Q: The target is a DUF6894 domain-containing protein from Microvirga, and the binder is a nanobody; each chain is numbered sequentially.

Target sequence: MRCFFYLVNDQETILDDTGVEVADLETATVQARKAIAELRQDDEDALENWSGWRLDIVCPEGSLLHSLNLVATLH

Starting nanobody, the first reference: QVQLQESGGGLVQPGGSLRLSCAASGLSSRILRRGWFRQAPGKEREFVAMIRLYPDVTDYADSVKGRFTISRDNGKNTVYLQMDSLKPEDTAVYYCAASLGLSGYGYSESDYGSWGQGTQVTVSS

Co-folded model of the target and the binder:
Amino acid sequence: MRCFFYLVNDQETILDDTGVEVADLETATVQARKAIAELRQDDEDALENWSGWRLDIVCPEGSLLHSLNLVATLH
Amino acid sequence: QVQLQESGGGLVQPGGSLRLSCAASGLSSRILRRGWFRQAPGKEREFVAMIRLYPDVTDYADSVKGRFTISRDNGKNTVYLQMDSLKPEDTAVYYCAASLGLSGYGYSESDYGSWGQGTQVTVSS
């Protein structure tokens, strides 16, 4: 199945027009967690640059599968 | 503002190999797609390879599949194009490109907002 990985915060959405082919929903979630870990590793200033952002997994029926914060939420 | 700098071009014999590099600076933490395009003399610039990030997925033009490999270096904001089994028809100026979003499919020039200066690759006896 083809799932889409949107980057979203309160003010904007970066849509994913291409998506990623995955075997099932569990695999899509594993891919999303790996993507977030790599983004945080690649950007030393991720807490500053990606605060308030989340990665939304959207699959063929348009259903939101997961919404994962890119960085830890601060109170 | 993203600035891109290619390197690694040169002259090589048919069947040879080259590795191109593309370093990004400026707002490079926001880059979500990197691509390579090429322009042979008298031709339009054409898609060669791309990588969309987070999660990472690569794709290639049919003419280079199995011979070229795009990759990236974590934390250095650099992508590479490993070119093996080079042919005279691969002779072109190679451009790297970057996009801060994932609009479009990544195969068109219009899908990228930032471009490097280009590096010459010449495959000749």

Structures and binding changes alike are computed here, and no measurement has confirmed them. The first mutation is L32I, in CDR1 of the nanobody. What does it do?

A: The predicted effect is strongly negative, so the reference stays as it is. In the reference, L32 packs against the target's L7 and I14; I32 keeps I14 but loses L7. Nearby, binder R30 gains a salt bridge with the target's E12, yet Y54, P55 and V57 each lose a packing contact. Leucine and isoleucine are equally greasy and equal in size, so the difference in side-chain shape is the likely cause.

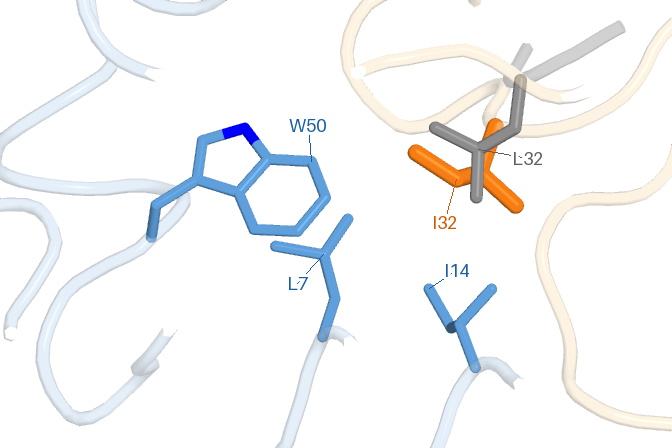
L32I in close-up, with the old side chain in gray, the new one in orange and the target's L7, I14 and W50 in blue. Here and below, any dashes link polar atoms that lie close in one sampled model; the text counts only contacts that most of the models share.

Q: Next is a double mutant in CDR2, R52L with V57L. R52 forms a salt bridge with the target's D16, and V57 packs on the target's V20. How does it fare?

A: Predicted affinity is much lower, and the reference is unchanged. The model settles on no clear pose, so there are no new contacts to read. L52 has no charge with which to pair with D16, which probably hurts, but the two mutations come together and their shares can't be separated.

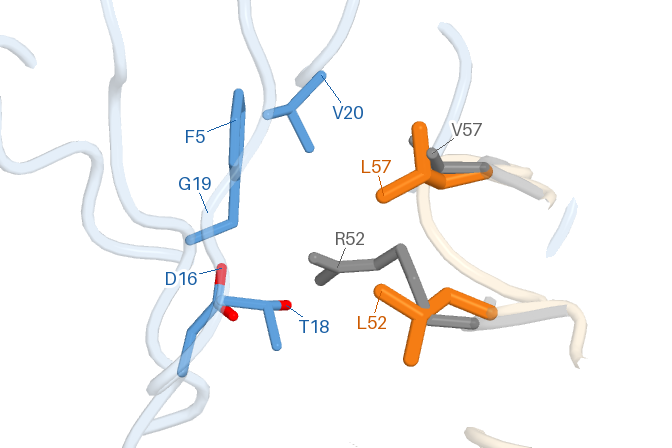
R52L and V57L laid onto the earlier design's pose, near the target's F5, D16, T18, G19 and V20.

Q: What about S29H in CDR1 together with S103R in CDR3? In the reference, S29 only grazes the target's D43, N49 and W50, and S103 is just within reach of L15 and D17.

A: This mutant has higher predicted affinity, and both mutations are carried into the reference. H29 now packs on the target's N49 and W50, while R103 touches the target as lightly as S103 did. Binder R30 moves from W50 to W53 and gains a salt bridge with E12, while L32 gives up L7 and I14. The larger, aromatic H29 plausibly helps by covering more of the target, though the pair was never split.

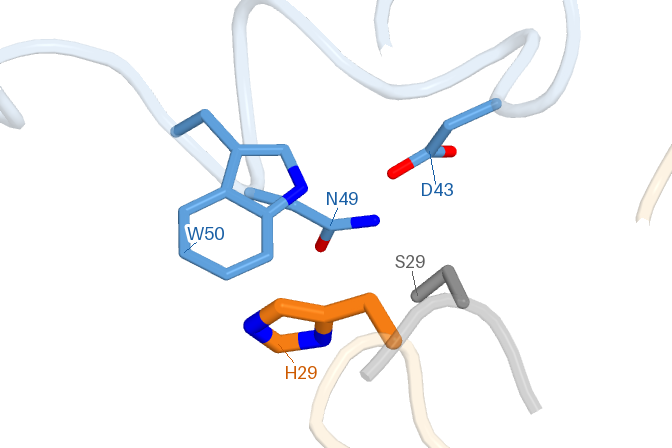
S29H in close-up, with the target's D43, N49 and W50.

Q: Now H29S, which restores the original residue, is paired with P55G in CDR2. P55 packs on the target's F5, V20 and A35. What is the outcome?

A: It is strongly negative by prediction, and H29 and P55 both stay in the reference. No dependable pose emerges for the mutant. Both mutations remove side-chain bulk that packs on the target, a reasonable explanation for the loss, but nothing here says which one matters more.

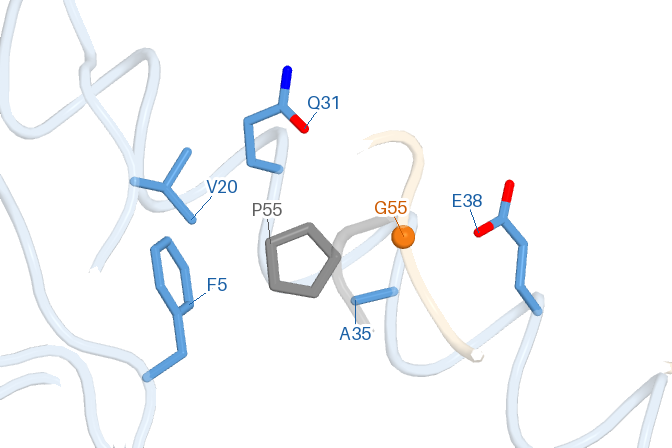
P55G laid onto the earlier design's pose, near the target's F5, V20, Q31, A35 and E38.

Q: V57A trims a CDR2 side chain that packs on the target's V20. Does the smaller residue change anything?

A: Yes, the predicted effect is positive, and A57 joins H29 and R103 in the reference. A57 still packs on V20, and no other contact is listed as changing. Perhaps the smaller side chain simply fits better here, but the contacts alone don't explain the gain.

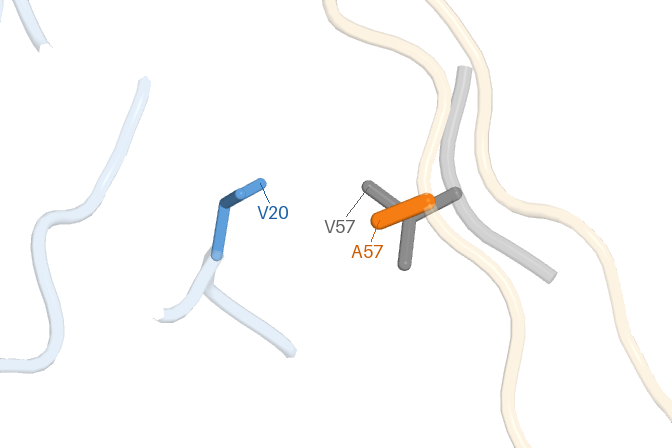
V57A in close-up, with the target's V20.

Q: The next mutant combines Y54H in CDR2 with Y105L in CDR3. Y54 packs on the target's A35, E38, L39 and D42 and hydrogen-bonds to D42; Y105 packs on D17. What happens?

A: Predicted affinity is much lower, so neither mutation is kept. H54 holds the same four packing contacts, but its hydrogen bond switches from D42 to E38. L105 makes only slight contact with D17 and T18, and binder A57 loses V20. Losing the tyrosine hydroxyl at 54 and the aromatic ring at 105 could each contribute; the pair can't tell them apart.

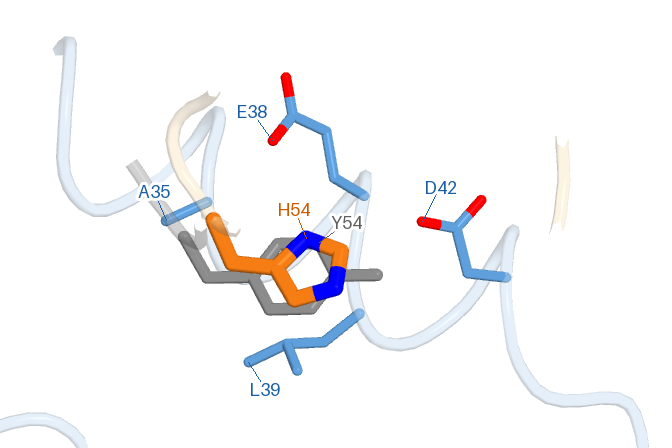
Y54H in close-up, with the target's A35, E38, L39 and D42.

Q: Y54W changes that CDR2 position alone, keeping an aromatic ring but a bigger one. Is that tolerated?

A: Not in the predictions: the effect is strongly negative, and Y54 remains. The model finds no convincing pose, so the fate of the contacts with A35, E38, L39 and D42 is unknown. Tryptophan is bulkier than tyrosine and lacks its hydroxyl, and either difference may be to blame.

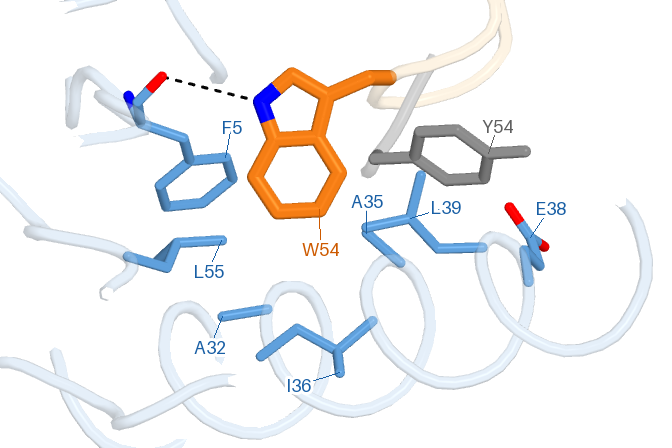
Y54W in close-up, near the target's F5, A32, A35, I36, E38, L39 and L55.

Q: Y54F keeps the ring's size and removes only the hydroxyl. How does this mutant compare with the reference?

A: It has much lower predicted affinity, and the reference keeps Y54. F54 packs on the target's L7, A35, I36, L39, L55 and L70, a greasier set than before, but it loses E38, D42 and the hydrogen bond to D42. Binder P55 also loses A35, and A57 loses V20. With the hydroxyl as the only difference, its polar contact appears to matter more than the added greasy packing.

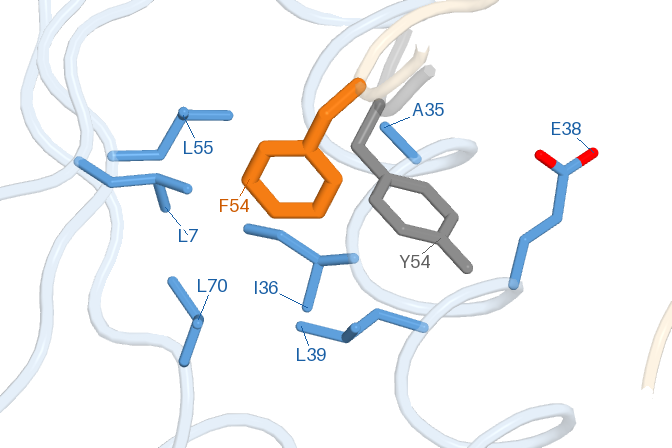
Y54F in close-up, with the target's L7, A35, I36, E38, L39, L55 and L70.

Q: R30F is in CDR1. In the current reference, R30 forms a salt bridge with the target's E12 and packs on W53. Can an aromatic ring stand in for it?

A: The prediction says no, with a strongly negative effect, and R30 stays. No reliable pose is found. F30 could in principle stack on a tryptophan, but it has no charge to offer E12, and that is the likeliest weakness.

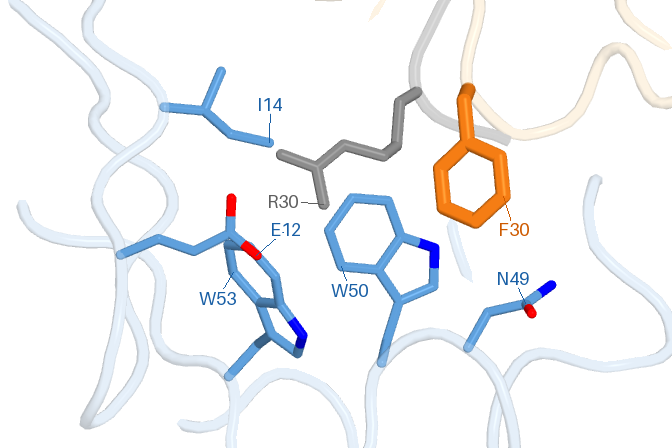
R30F laid onto the earlier design's pose, near the target's E12, I14, N49, W50 and W53.

Q: Next come R52K in CDR2 and L102V in CDR3. R52 has a salt bridge with the target's D16, a hydrogen bond to the backbone of G19 and packing on V20; L102 packs on D16 and shares a backbone-backbone hydrogen bond with D17. What is the result?

A: Predicted affinity is lower, a plain loss but not among the largest, and the reference stands. K52 keeps the salt bridge with D16 and packs on D16 and T18, but loses G19 and V20. V102 keeps the backbone bond to D17 without the packing on D16. Lysine preserves the charge but not arginine's larger polar group, and valine is smaller than leucine; both changes may count.

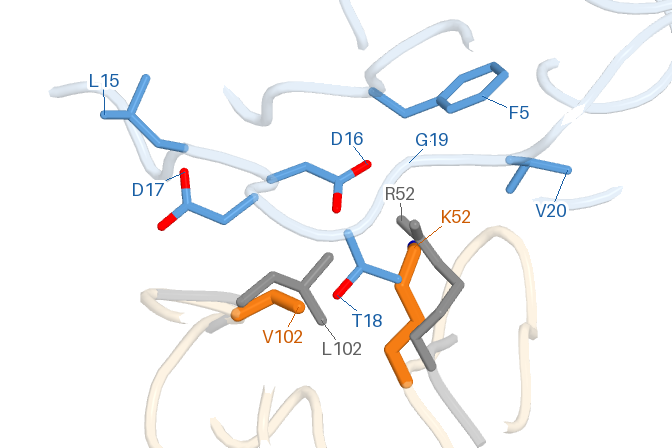
R52K and L102V in close-up, with the target's F5, L15, D16, D17, T18, G19 and V20.

Q: R30E returns to CDR1 and reverses the charge facing the target's E12. What does that do?

A: The predicted effect is strongly negative, and R30 is retained. As with R30F, no trustworthy pose results. E30 can't form the salt bridge with E12, and two negative charges would be expected to repel.

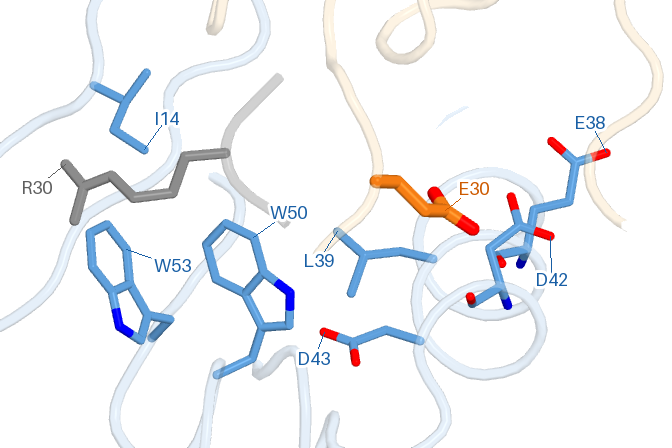
R30E laid onto the earlier design's pose, near the target's I14, E38, L39, D42, D43, W50 and W53.

Q: A57L puts a larger greasy side chain at the CDR2 position where A57 packs on the target's V20. Does more bulk help?

A: No, predicted affinity is lower, and A57 stays. L57 loses V20 and only skims G19. Binder R30 gains W50 and L32 gains L7, but these don't make up the difference. Leucine is probably too large for this spot.

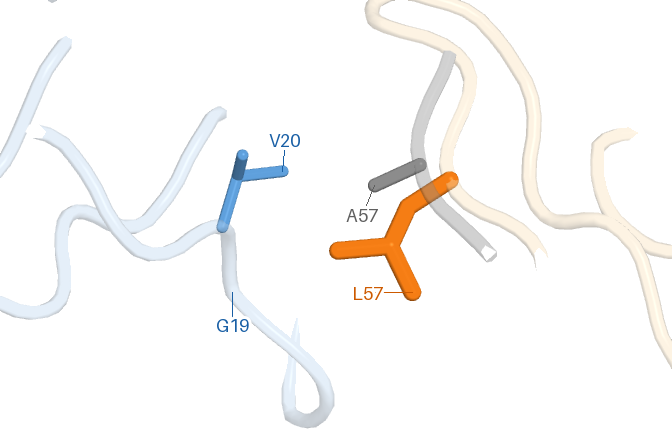
A57L in close-up, with the target's G19 and V20.

Q: What if the CDR2 tyrosine becomes a short acid, Y54D?

A: That mutant is much worse by prediction, and the reference is unchanged. It reaches no well-defined pose. D54 has no ring to pack with, and its negative charge would sit poorly beside the target's E38 and D42.

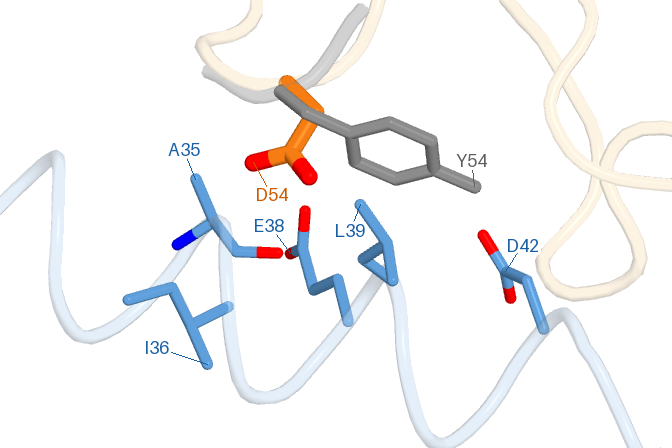
Y54D laid onto the earlier design's pose, near the target's A35, I36, E38, L39 and D42.

Q: Y54M is then combined with P55F, also in CDR2. P55 packs on the target's F5, V20, Q31 and A35. How does the pair do?

A: Much lower predicted affinity again, so both original residues stay. M54 keeps A35 and L39 but loses E38, D42 and the hydrogen bond. F55 keeps all of P55's packing and gains a backbone hydrogen bond to E38. Meanwhile, binder R52 loses its salt bridge with D16. Methionine's lack of a hydroxyl is a likely handicap, though P55F may also contribute.

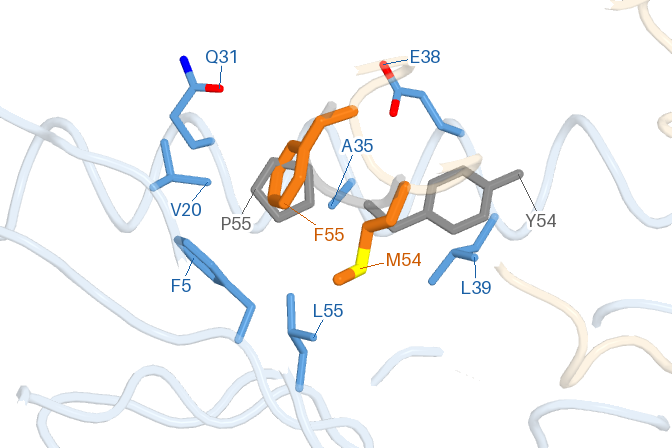
Y54M and P55F in close-up, with the target's F5, V20, Q31, A35, E38, L39 and L55.

Q: The next mutant joins M50N in CDR2 to L102H in CDR3. M50 only brushes the target's T18. Where does this one land?

A: Below the reference: the predicted effect is negative, and neither mutation is kept. N50 has no steady target contact, while H102 retains both the packing on D16 and the backbone bond to D17. Binder R30 and L32 even gain contacts, though A57 loses V20. The contacts don't clearly explain the drop.

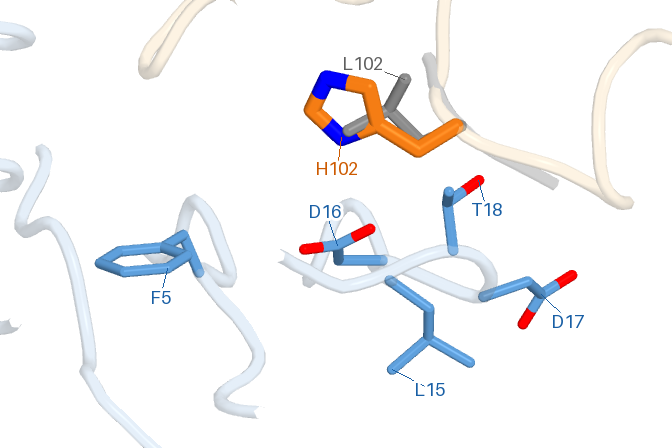
L102H in close-up, with the target's F5, L15, D16, D17 and T18.

Q: R33N changes a CDR1 residue that makes only slight contact with the target's T18. Does it matter?

A: It matters a great deal in the prediction: affinity is much lower, and R33 stays. N33 has no steady target contact. Binder R52 also loses the G19 backbone and V20, and A57 loses V20. So slight a direct contact can't account for the drop; R33 may act indirectly, through its neighbors.

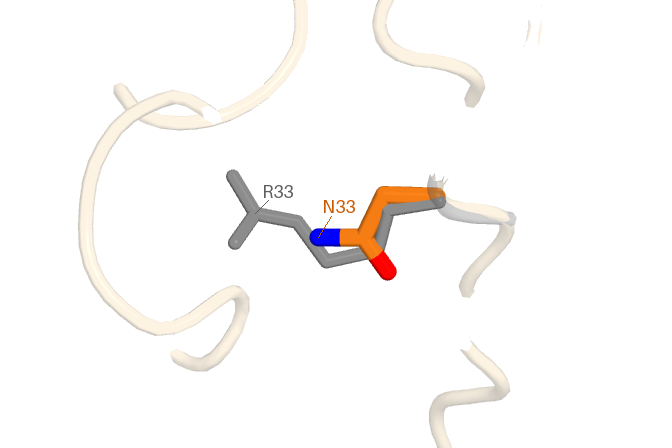
R33N, with the old binder laid onto the new pose; no target residue is close enough to be drawn.

Q: L102T tests the CDR3 position alone, replacing a greasy side chain with a smaller polar one. What is the outcome?

A: Predicted affinity is lower, and L102 remains. T102 swaps the packing on the target's D16 for a hydrogen bond to it, while the backbone bond to D17 survives. Leucine's greater bulk seems to be worth more here than the new polar contact.

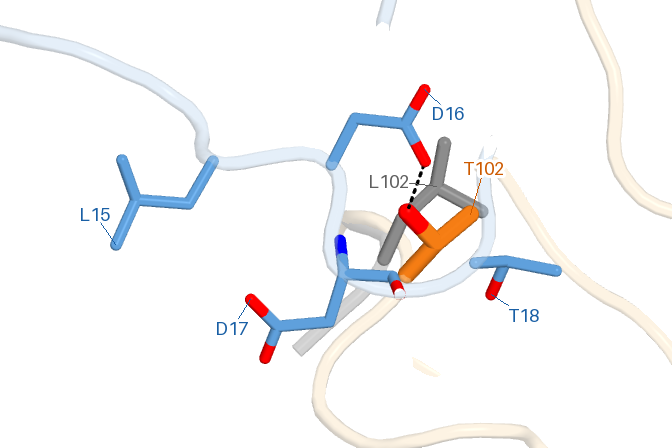
L102T in close-up, with the target's L15, D16, D17 and T18.

Q: Which design is the overall best, then?

A: It is the reference carrying S29H, S103R and V57A, with much higher predicted affinity than the starting nanobody.

Final design: QVQLQESGGGLVQPGGSLRLSCAASGLSHRILRRGWFRQAPGKEREFVAMIRLYPDATDYADSVKGRFTISRDNGKNTVYLQMDSLKPEDTAVYYCAASLGLRGYGYSESDYGSWGQGTQVTVSS

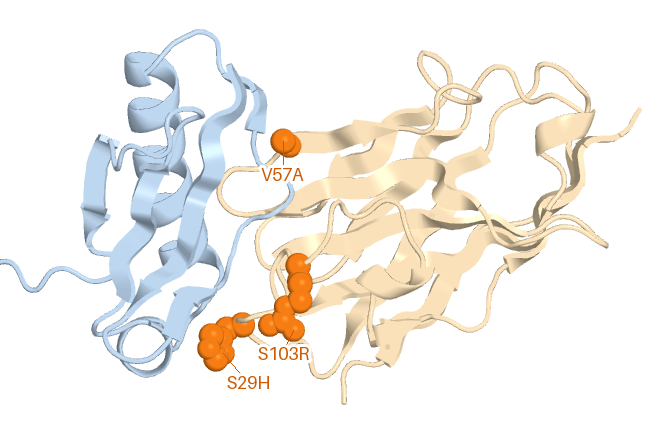
The whole final complex, with the target in pale blue, the binder in pale orange and the side chains that differ from the start as orange spheres.

Q: What does this target want from a binder?

A: The predictions favor matching its acidic residues with positive charge and polar groups, and filling the space between with side chains of the right size. At position 30, arginine suits E12 and W53; an aromatic ring and a negative charge both fare much worse. Position 52 also favors arginine, which reaches D16, G19 and V20, although its replacements were tested only alongside other mutations.

Position 54 carries the clearest lesson. It favors tyrosine, whose ring packs around A35 and L39 while its hydroxyl allows a polar contact with D42. H, W, F, D and M all do much worse there, and F shows that greasy packing alone isn't enough.

Position 57 favors a small side chain against V20: alanine beats valine, and leucine falls behind. Position 102 favors leucine over D16, since T loses ground alone and V and H do so in pairs. L32 and R33 are best left alone, the latter for reasons the contacts don't show.

Other preferences are less certain. H29 beside N49 and W50, P55 against F5, V20 and A35, and Y105 on D17 all look useful, but each was tested only in combination. The things to avoid are negative charge near E12, E38 or D42, extra bulk at 57, and trading Y54's hydroxyl for grease.